Side-chain replacements in a minibinder against microsporidian bis(5'-adenosyl)-triphosphatase

This site on bis(5'-adenosyl)-triphosphatase from Microsporidia mixes nonpolar side chains with acidic and basic ones around a short strand. A binder has to cover the nonpolar surface without depriving the neighbouring polar groups of water or hydrogen-bond partners.

Target sequence: MEFGDHVIPFDHVIVKTRHSFIFTNIRPFLPLHILASPISRKQRLYELTAEETSDLFNSVRVAMKGLRELCDGFTINIQDGECAGQTVFHAHVHIVPRVAQDLKDNNDIYKEGALDSADRPAREYNEMKEEAMRLREVIGKAFDAEGIYHQKSLQ

Starting binder, 87 residues: SDEGNTLPAMIELAARFVAGYPGASDEDFERFVERLQQAVAVRRRKGPRGNREIVKLFAFILERARALGLDDLIRRIYDKHPKVFWR

Computed backbone of the complex, before any changes:
């Protein structure tokens, strides 16, 4: 899957819908920090069609429902445009599951560069693959319960 | 020279390597990675258009490798050369 100038292996994709995909993060800010993006390589949210926009945010909503048993809340963040801190020029939504006291200062997640810091170590392939497999089970069930099309095989 | 050759020559080299795997040696693996890195370097000199061509080429190679059951090759490239996937 293309994500800006990056290439996401199929083993790291959690869900692929008609217009969107959800995938694991190589440098998560907190546990289970995942990304949702339109399949179409468009930089800004306002470049999406209405169908692409609906699919993206419905996918985010359903992913949150699937993750609800694993956390107490969510930070949902979009950095749209370079001045807002966008570093990958492909529209994407950060989905960050939250638990009580997961940050010493809750404002740290909103600081410039927090969600995209290259200072965090990259995860290995199989660690990300195992997380994607776990989250396919959890999130895929939520998509099935909602009756939303998603690709059952990511091969 | 092959360094001056275009995207089609890169695809042909990748297809030959992928078709020869799993019989490929560690030396063949490092040669494949080296050729891929050279193509990336050539395309980066062309700016944003070159970057998009690299992404398309690499996505194509990964799809072909996966279709041939070469998942271990993909994992090896990722773990040893993560900047090929994540720039």
């Amino acid at each position: 899957m293309e994500f800006g100038d990056h290439v996401i292996p199929f083993d790291h994709v959690i869900v692929k819908t008609r217009h969107s995909f959800i995938f694991t993060n190589i440098r998560p800010f907190l546990p289970l920090h995942i990304l949702a993006s339109p399949i179409s390589r468009k930089q800004r949210l306002y470049e999406l069609t209405a169908e692409e926009t609906s699919d993206l945010f419905n996918s985010v909503r359903v992913a949150m429902k699937g993750l609800r048993e694993l956390c107490d809340g969510f930070t949902i963040n979009i950095q749209d445009g370079e001045c807002a801190g966008q570093t990958v020029f492909h529209a994407h939504v950060h989905i960050v599951p939250r638990v009580a006291q997961d940050l010493k200062d809750n404002n740290d997640i909103y600081k410039e560069g927090a969600l995209d810091s290259a200072d965090r170590p990259a995860r290995e392939y199989n660690e990300m693959k195992e997380e994607a497999m776990r989250l396919r089970e959890v999130i895929g069930k939520a998509f099935d319960a909602e009756g939303i099309y998603h690709q059952k095989s990511l091969q | 020279s092959d360094e001056g050759n275009t995207l089609p020559a890169m695809i042909e080299l990748a297809a030959r390597f992928v078709a020869g795997y799993p019989g490929a040696s560690d030396e063949d693996f490092e040669r494949f990675v080296e050729r891929l890195q050279q193509a990336v370097a050539v395309r980066r000199r062309k700016g944003p258009r070159g970057n998009r061509e690299i992404v398309k080429l690499f996505a194509f190679i990964l799809e072909r490798a996966r279709a041939l059951g070469l998942d271990d090759l993909i994992r090896r490239i990722y773990d040893k050369h993560p900047k090929v996937f994540w720039r």

All structures and binding effects here are computed rather than measured, and may be mistaken. Each mutant is made from, and compared with, the working design, meaning the best one so far.

Scoring of histidine in place of Tyr78, in the binder's fourth helix, puts predicted binding above that of the start. Tyrosine lies against target Pro9, His12, Ile26, Tyr125 and Met128, while the smaller ring keeps only His12 and Tyr125. The backbone hydrogen bond with target Val7 also passes from binder Phe85 to Val84, so the gain may come from a reseated terminal loop. His78 is carried forward.

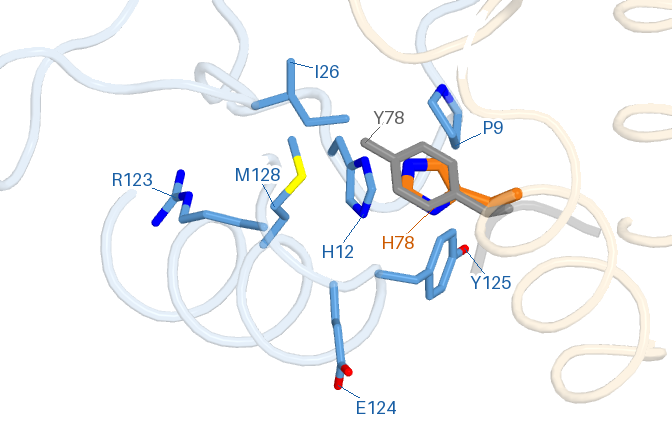
Histidine (orange) in place of Tyr78 (gray), with target residues including Pro9, His12 and Tyr125 in blue. Only one of the repeated predictions is pictured each time, with dashes for its possible hydrogen bonds; the discussion ignores those that don't recur across predictions.

With glutamate in place of Lys83 and aspartate in place of Arg87, both in that loop, interaction is predicted to be disfavoured. Position 83 loses its faint contact with target His6, and the backbone hydrogen bond of position 87 moves from target Arg27 to His6. Two charge reversals may suit this partly acidic site poorly, but their effects cannot be separated.

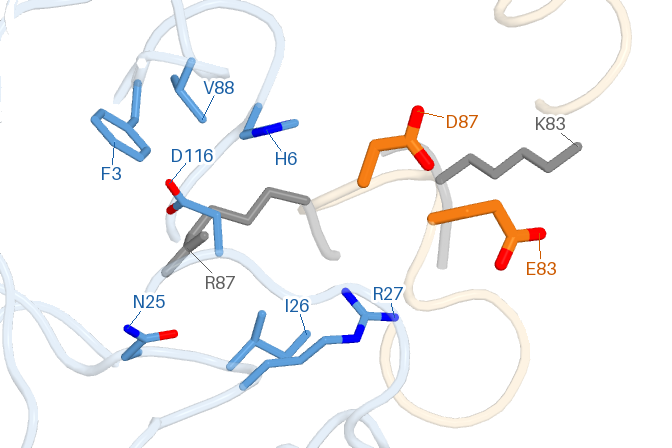
Glutamate in place of Lys83 and aspartate in place of Arg87, with target His6 and Arg27.

What histidine in place of Trp86 does is sharply reduce predicted binding. The loop tryptophan rests on target Ile26 and Arg27, and the mutant cannot be placed reliably. Lost ring surface is a plausible cause in this version of the binder.

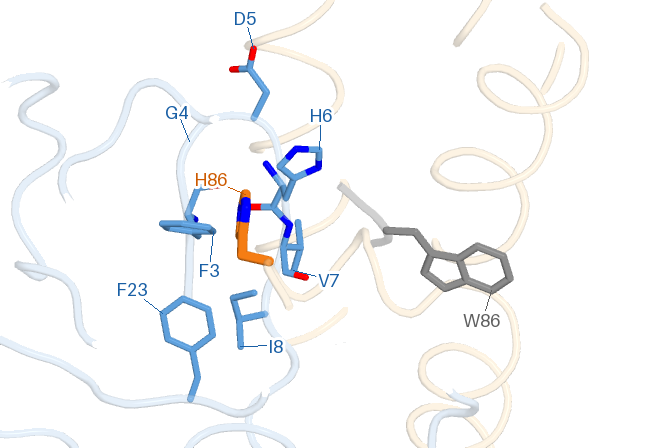
Histidine in place of Trp86, laid onto the earlier pose, with target Phe3, His6 and Ile8.

The mutant with glutamate in place of Phe85 is expected to grip the target far less tightly. The loop phenylalanine covers target Val7 and Pro9, a nonpolar patch that probably offers a carboxylate nothing in return for lost water. No dependable bound arrangement emerges.

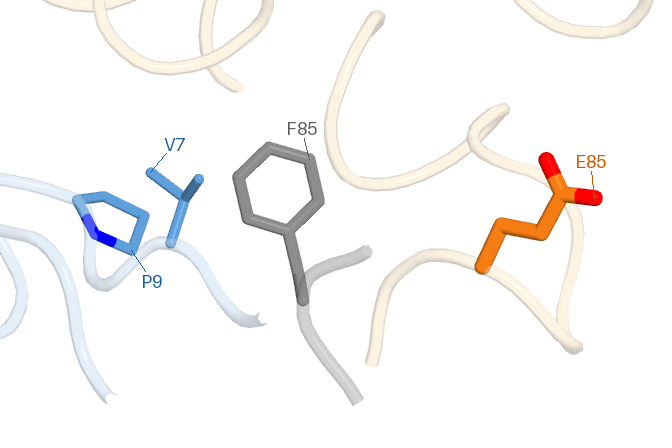
Glutamate in place of Phe85, laid onto the earlier pose, with target Val7 and Pro9.

Once glutamine stands in place of Phe85, the modelled grip is looser than the working design's. Glutamine only grazes target His6 and Val7, and the packing on Pro9 is gone. Even an uncharged polar group seems a poor match here.

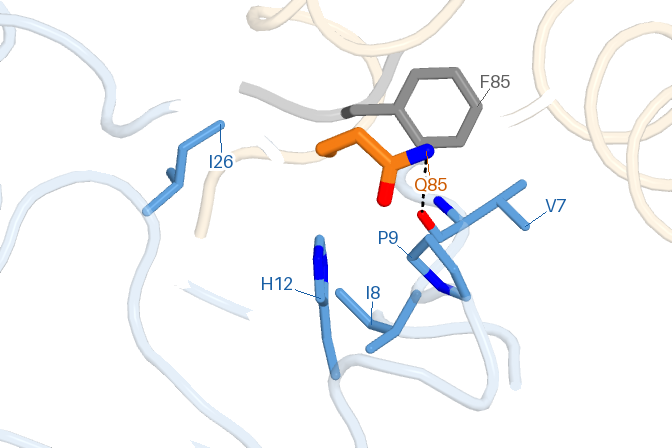
Glutamine in place of Phe85, with target Val7 and Pro9.

As a result of asparagine in place of Arg87, the binder's last residue, predicted affinity roughly holds. Its backbone hydrogen bond switches from target Arg27 to His6, and it touches target Val88. The exchange appears even, and the working design keeps arginine.

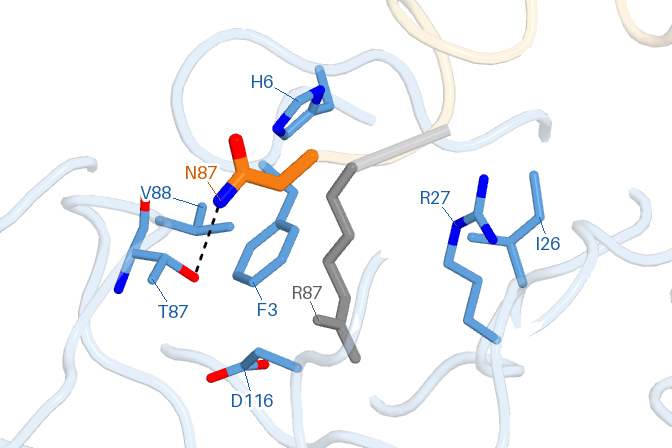
Asparagine in place of Arg87, with target His6, Arg27 and Val88.

Scoring of phenylalanine in place of His78, histidine in place of Trp86 and asparagine in place of Arg87 together puts predicted binding above the working design's. Phe78 adds target Pro9 and Ile26 to the contacts with His12 and Tyr125. His86 stays against target Ile26 and hydrogen-bonds to Arg27. Asn87 hydrogen-bonds to target His6 and Thr87 while keeping the backbone bond to Arg27. Since His86 alone does very poorly and Asn87 alone is neutral, the replacements appear to depend on their context. All three are carried forward.

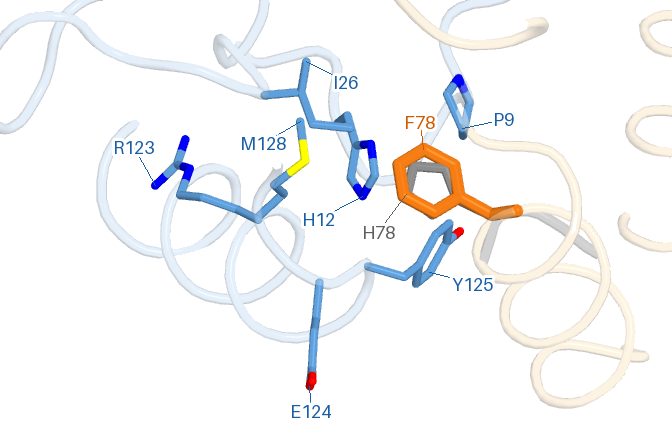
Phenylalanine in place of His78, with target Pro9, His12, Ile26 and Tyr125.

With methionine in place of Ala59, in the binder's third helix, interaction is predicted to be favoured. Alanine scarcely reaches target Val7, whereas methionine lies against Met1, Glu2 and Val7, probably filling open space beside the strand. Met59 joins the working design.

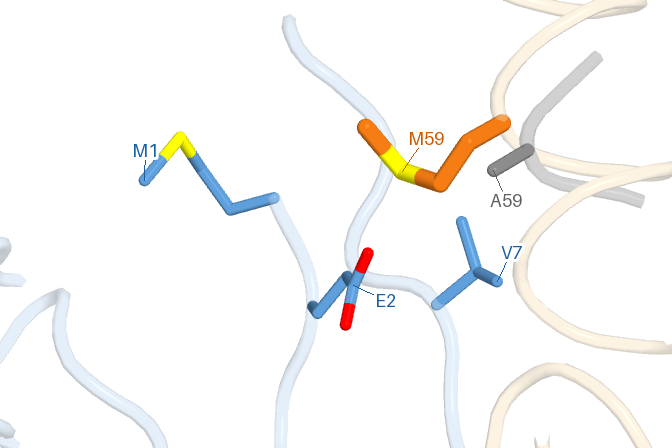
Methionine in place of Ala59, with target Met1, Glu2 and Val7.

What leucine in place of Arg43 and isoleucine in place of Met59 do is leave predicted binding about as it was. Position 43, in the second helix, has no lasting target contact in either form. Isoleucine gives up target Met1 but keeps Glu2 and Val7, which may be enough. This mutant is not kept.

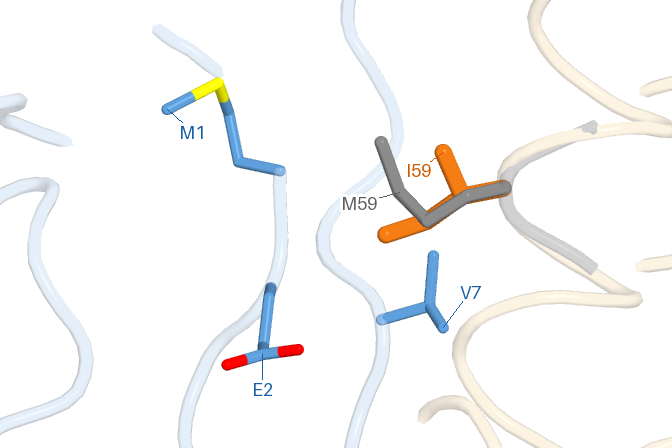
Isoleucine in place of Met59, with target Met1, Glu2 and Val7.

The mutant with isoleucine in place of Met59 and phenylalanine in place of His81 is expected to grip more tightly. Isoleucine again keeps target Glu2 and Val7 and loses Met1, while loop position 81 makes no steady contact before or after. Comparison with the previous mutant points toward Phe81 without isolating it, and the contacts do not explain the gain. Both replacements are carried forward.

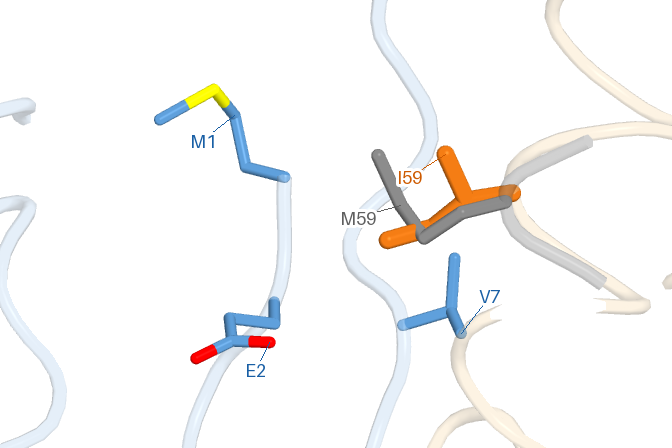
Isoleucine in place of Met59, shown with target Met1, Glu2 and Val7.

Once isoleucine stands in place of Phe85 and methionine in place of His86, the modelled grip is far looser. Ile85 keeps target Pro9 but loses Val7. Met86 gains backbone pairing with target Val7 and packing on Ile8, but gives up the hydrogen bond to Arg27. Binder Phe78 also leaves target Pro9. Nonpolar character alone seems insufficient in this loop, though either replacement could be responsible.

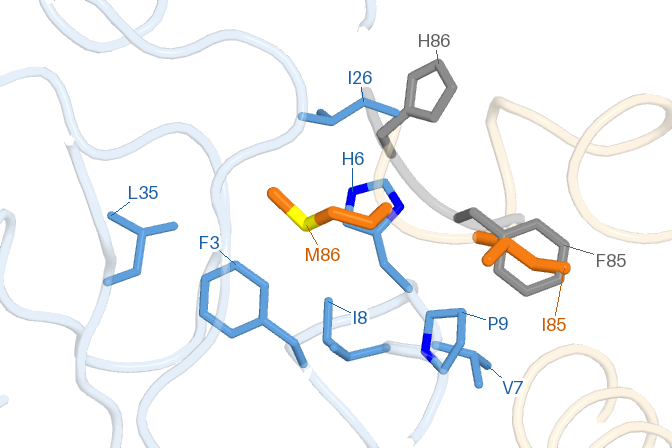
Isoleucine in place of Phe85 and methionine in place of His86, with target Val7, Ile8, Pro9 and Ile26.

As a result of asparagine in place of Phe85, computed affinity decreases steeply. The short amide merely brushes target His6, Val7 and Ile26. As with glutamine, the likely cost is the lost cover over target Val7 and Pro9. The salt bridge from binder Asp71 to target Lys129 disappears too.

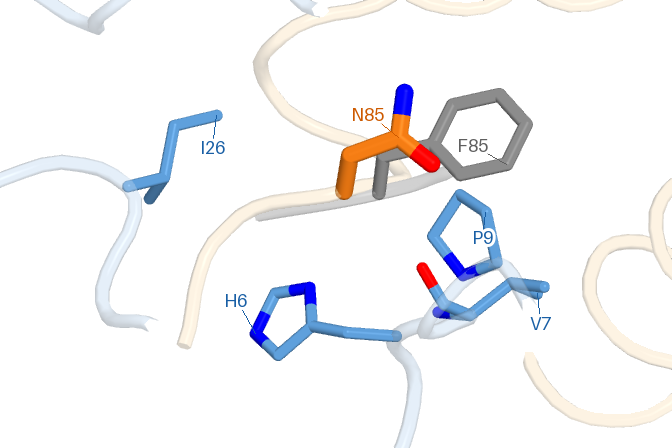
Asparagine in place of Phe85, with target His6, Val7, Pro9 and Ile26.

Scoring of arginine in place of Ile59 puts predicted binding far below the working design's. Arginine keeps the packing on target Glu2 and Val7 and adds a salt bridge to Glu2, while binder Arg52 stops resting on target Arg41. Confining a charge beside the valine may cost more than the bridge returns.

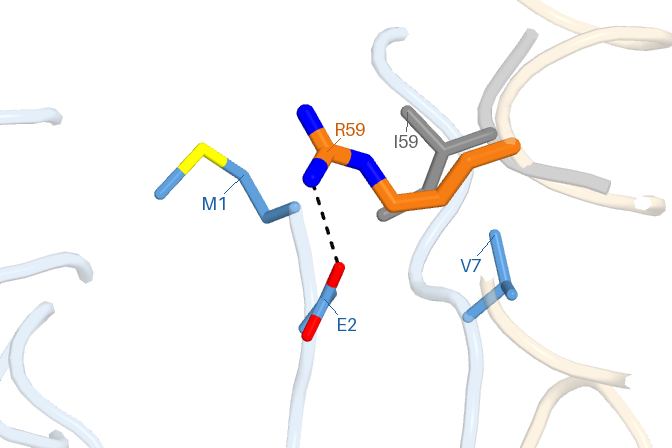
Arginine in place of Ile59, with target Met1, Glu2 and Val7.

With tyrosine in place of Leu62, in the third helix, interaction is predicted to be strongly disfavoured. Tyrosine keeps leucine's contact with target Pro9 and adds packing and a hydrogen bond to the backbone at Phe10. However, binder Asn51 loses its hydrogen bond to target Asp5, and binder Val55 leaves target Val7. The larger ring may lever the helix out of position.

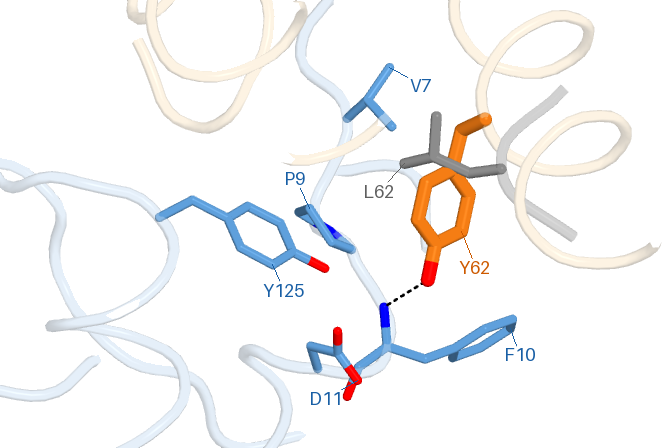
Tyrosine in place of Leu62, with target Val7, Pro9 and Phe10.

What phenylalanine in place of Val84 and tyrosine in place of His86 do is greatly reduce predicted binding. Phe84 lies against target Val7, but its backbone now bonds to His6 instead. Tyr86 leaves target Ile26 and Arg27 for His6, and binder Arg52 and Val55 lose contacts as well. The combined bulk may displace the loop.

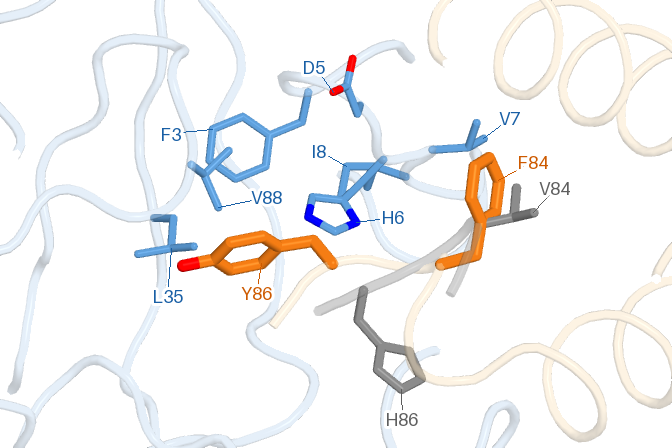
Phenylalanine in place of Val84 and tyrosine in place of His86, with target His6 and Val7.

The mutant with methionine in place of Arg52 and alanine in place of Leu62 is expected to grip less tightly. Both third-helix positions lose steady contact. Removing arginine relieves a like-charge approach to target Arg41, but sacrifices packing there and a salt bridge to target Glu2. Alanine falls short of target Pro9. Either loss could account for the result.

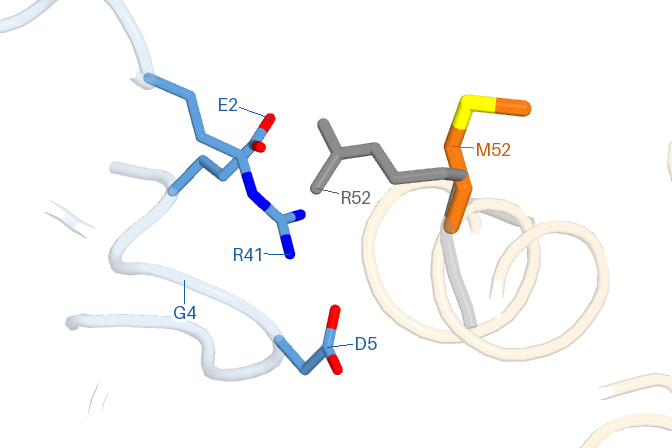
Methionine in place of Arg52, with target Glu2, Asp5 and Arg41.

The best design overall carries Ile59, Phe78, Phe81, His86 and Asn87. It is predicted to bind far better than the start, with a confidently modelled interface.

Final sequence: SDEGNTLPAMIELAARFVAGYPGASDEDFERFVERLQQAVAVRRRKGPRGNREIVKLFIFILERARALGLDDLIRRIFDKFPKVFHN

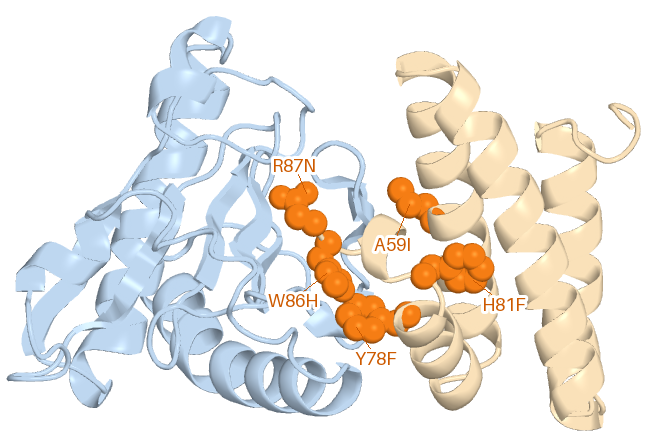
The final complex, with the target pale blue, the binder pale orange and side chains that differ from the start as orange spheres.

The predictions favour well-fitted nonpolar cover over target Val7 and Pro9. On the binder, that means phenylalanine at 85, isoleucine or methionine at 59, and leucine at 62. A ring at 78 meets target His12 and Tyr125, and phenylalanine serves there in combination with binder His86 and Asn87, which hydrogen-bond to target Arg27, His6 and Thr87. The favoured design also pairs the backbone of binder Val84 with target Val7 and bridges binder Arg52 to target Glu2, while the role of its Phe81 remains unexplained.

The predictions go against polar residues at binder position 85, arginine at 59, tyrosine at 62, paired acids at 83 and 87, and paired bulky rings at 84 and 86. An added salt bridge or hydrogen bond need not improve predicted binding when existing contacts are lost along the way.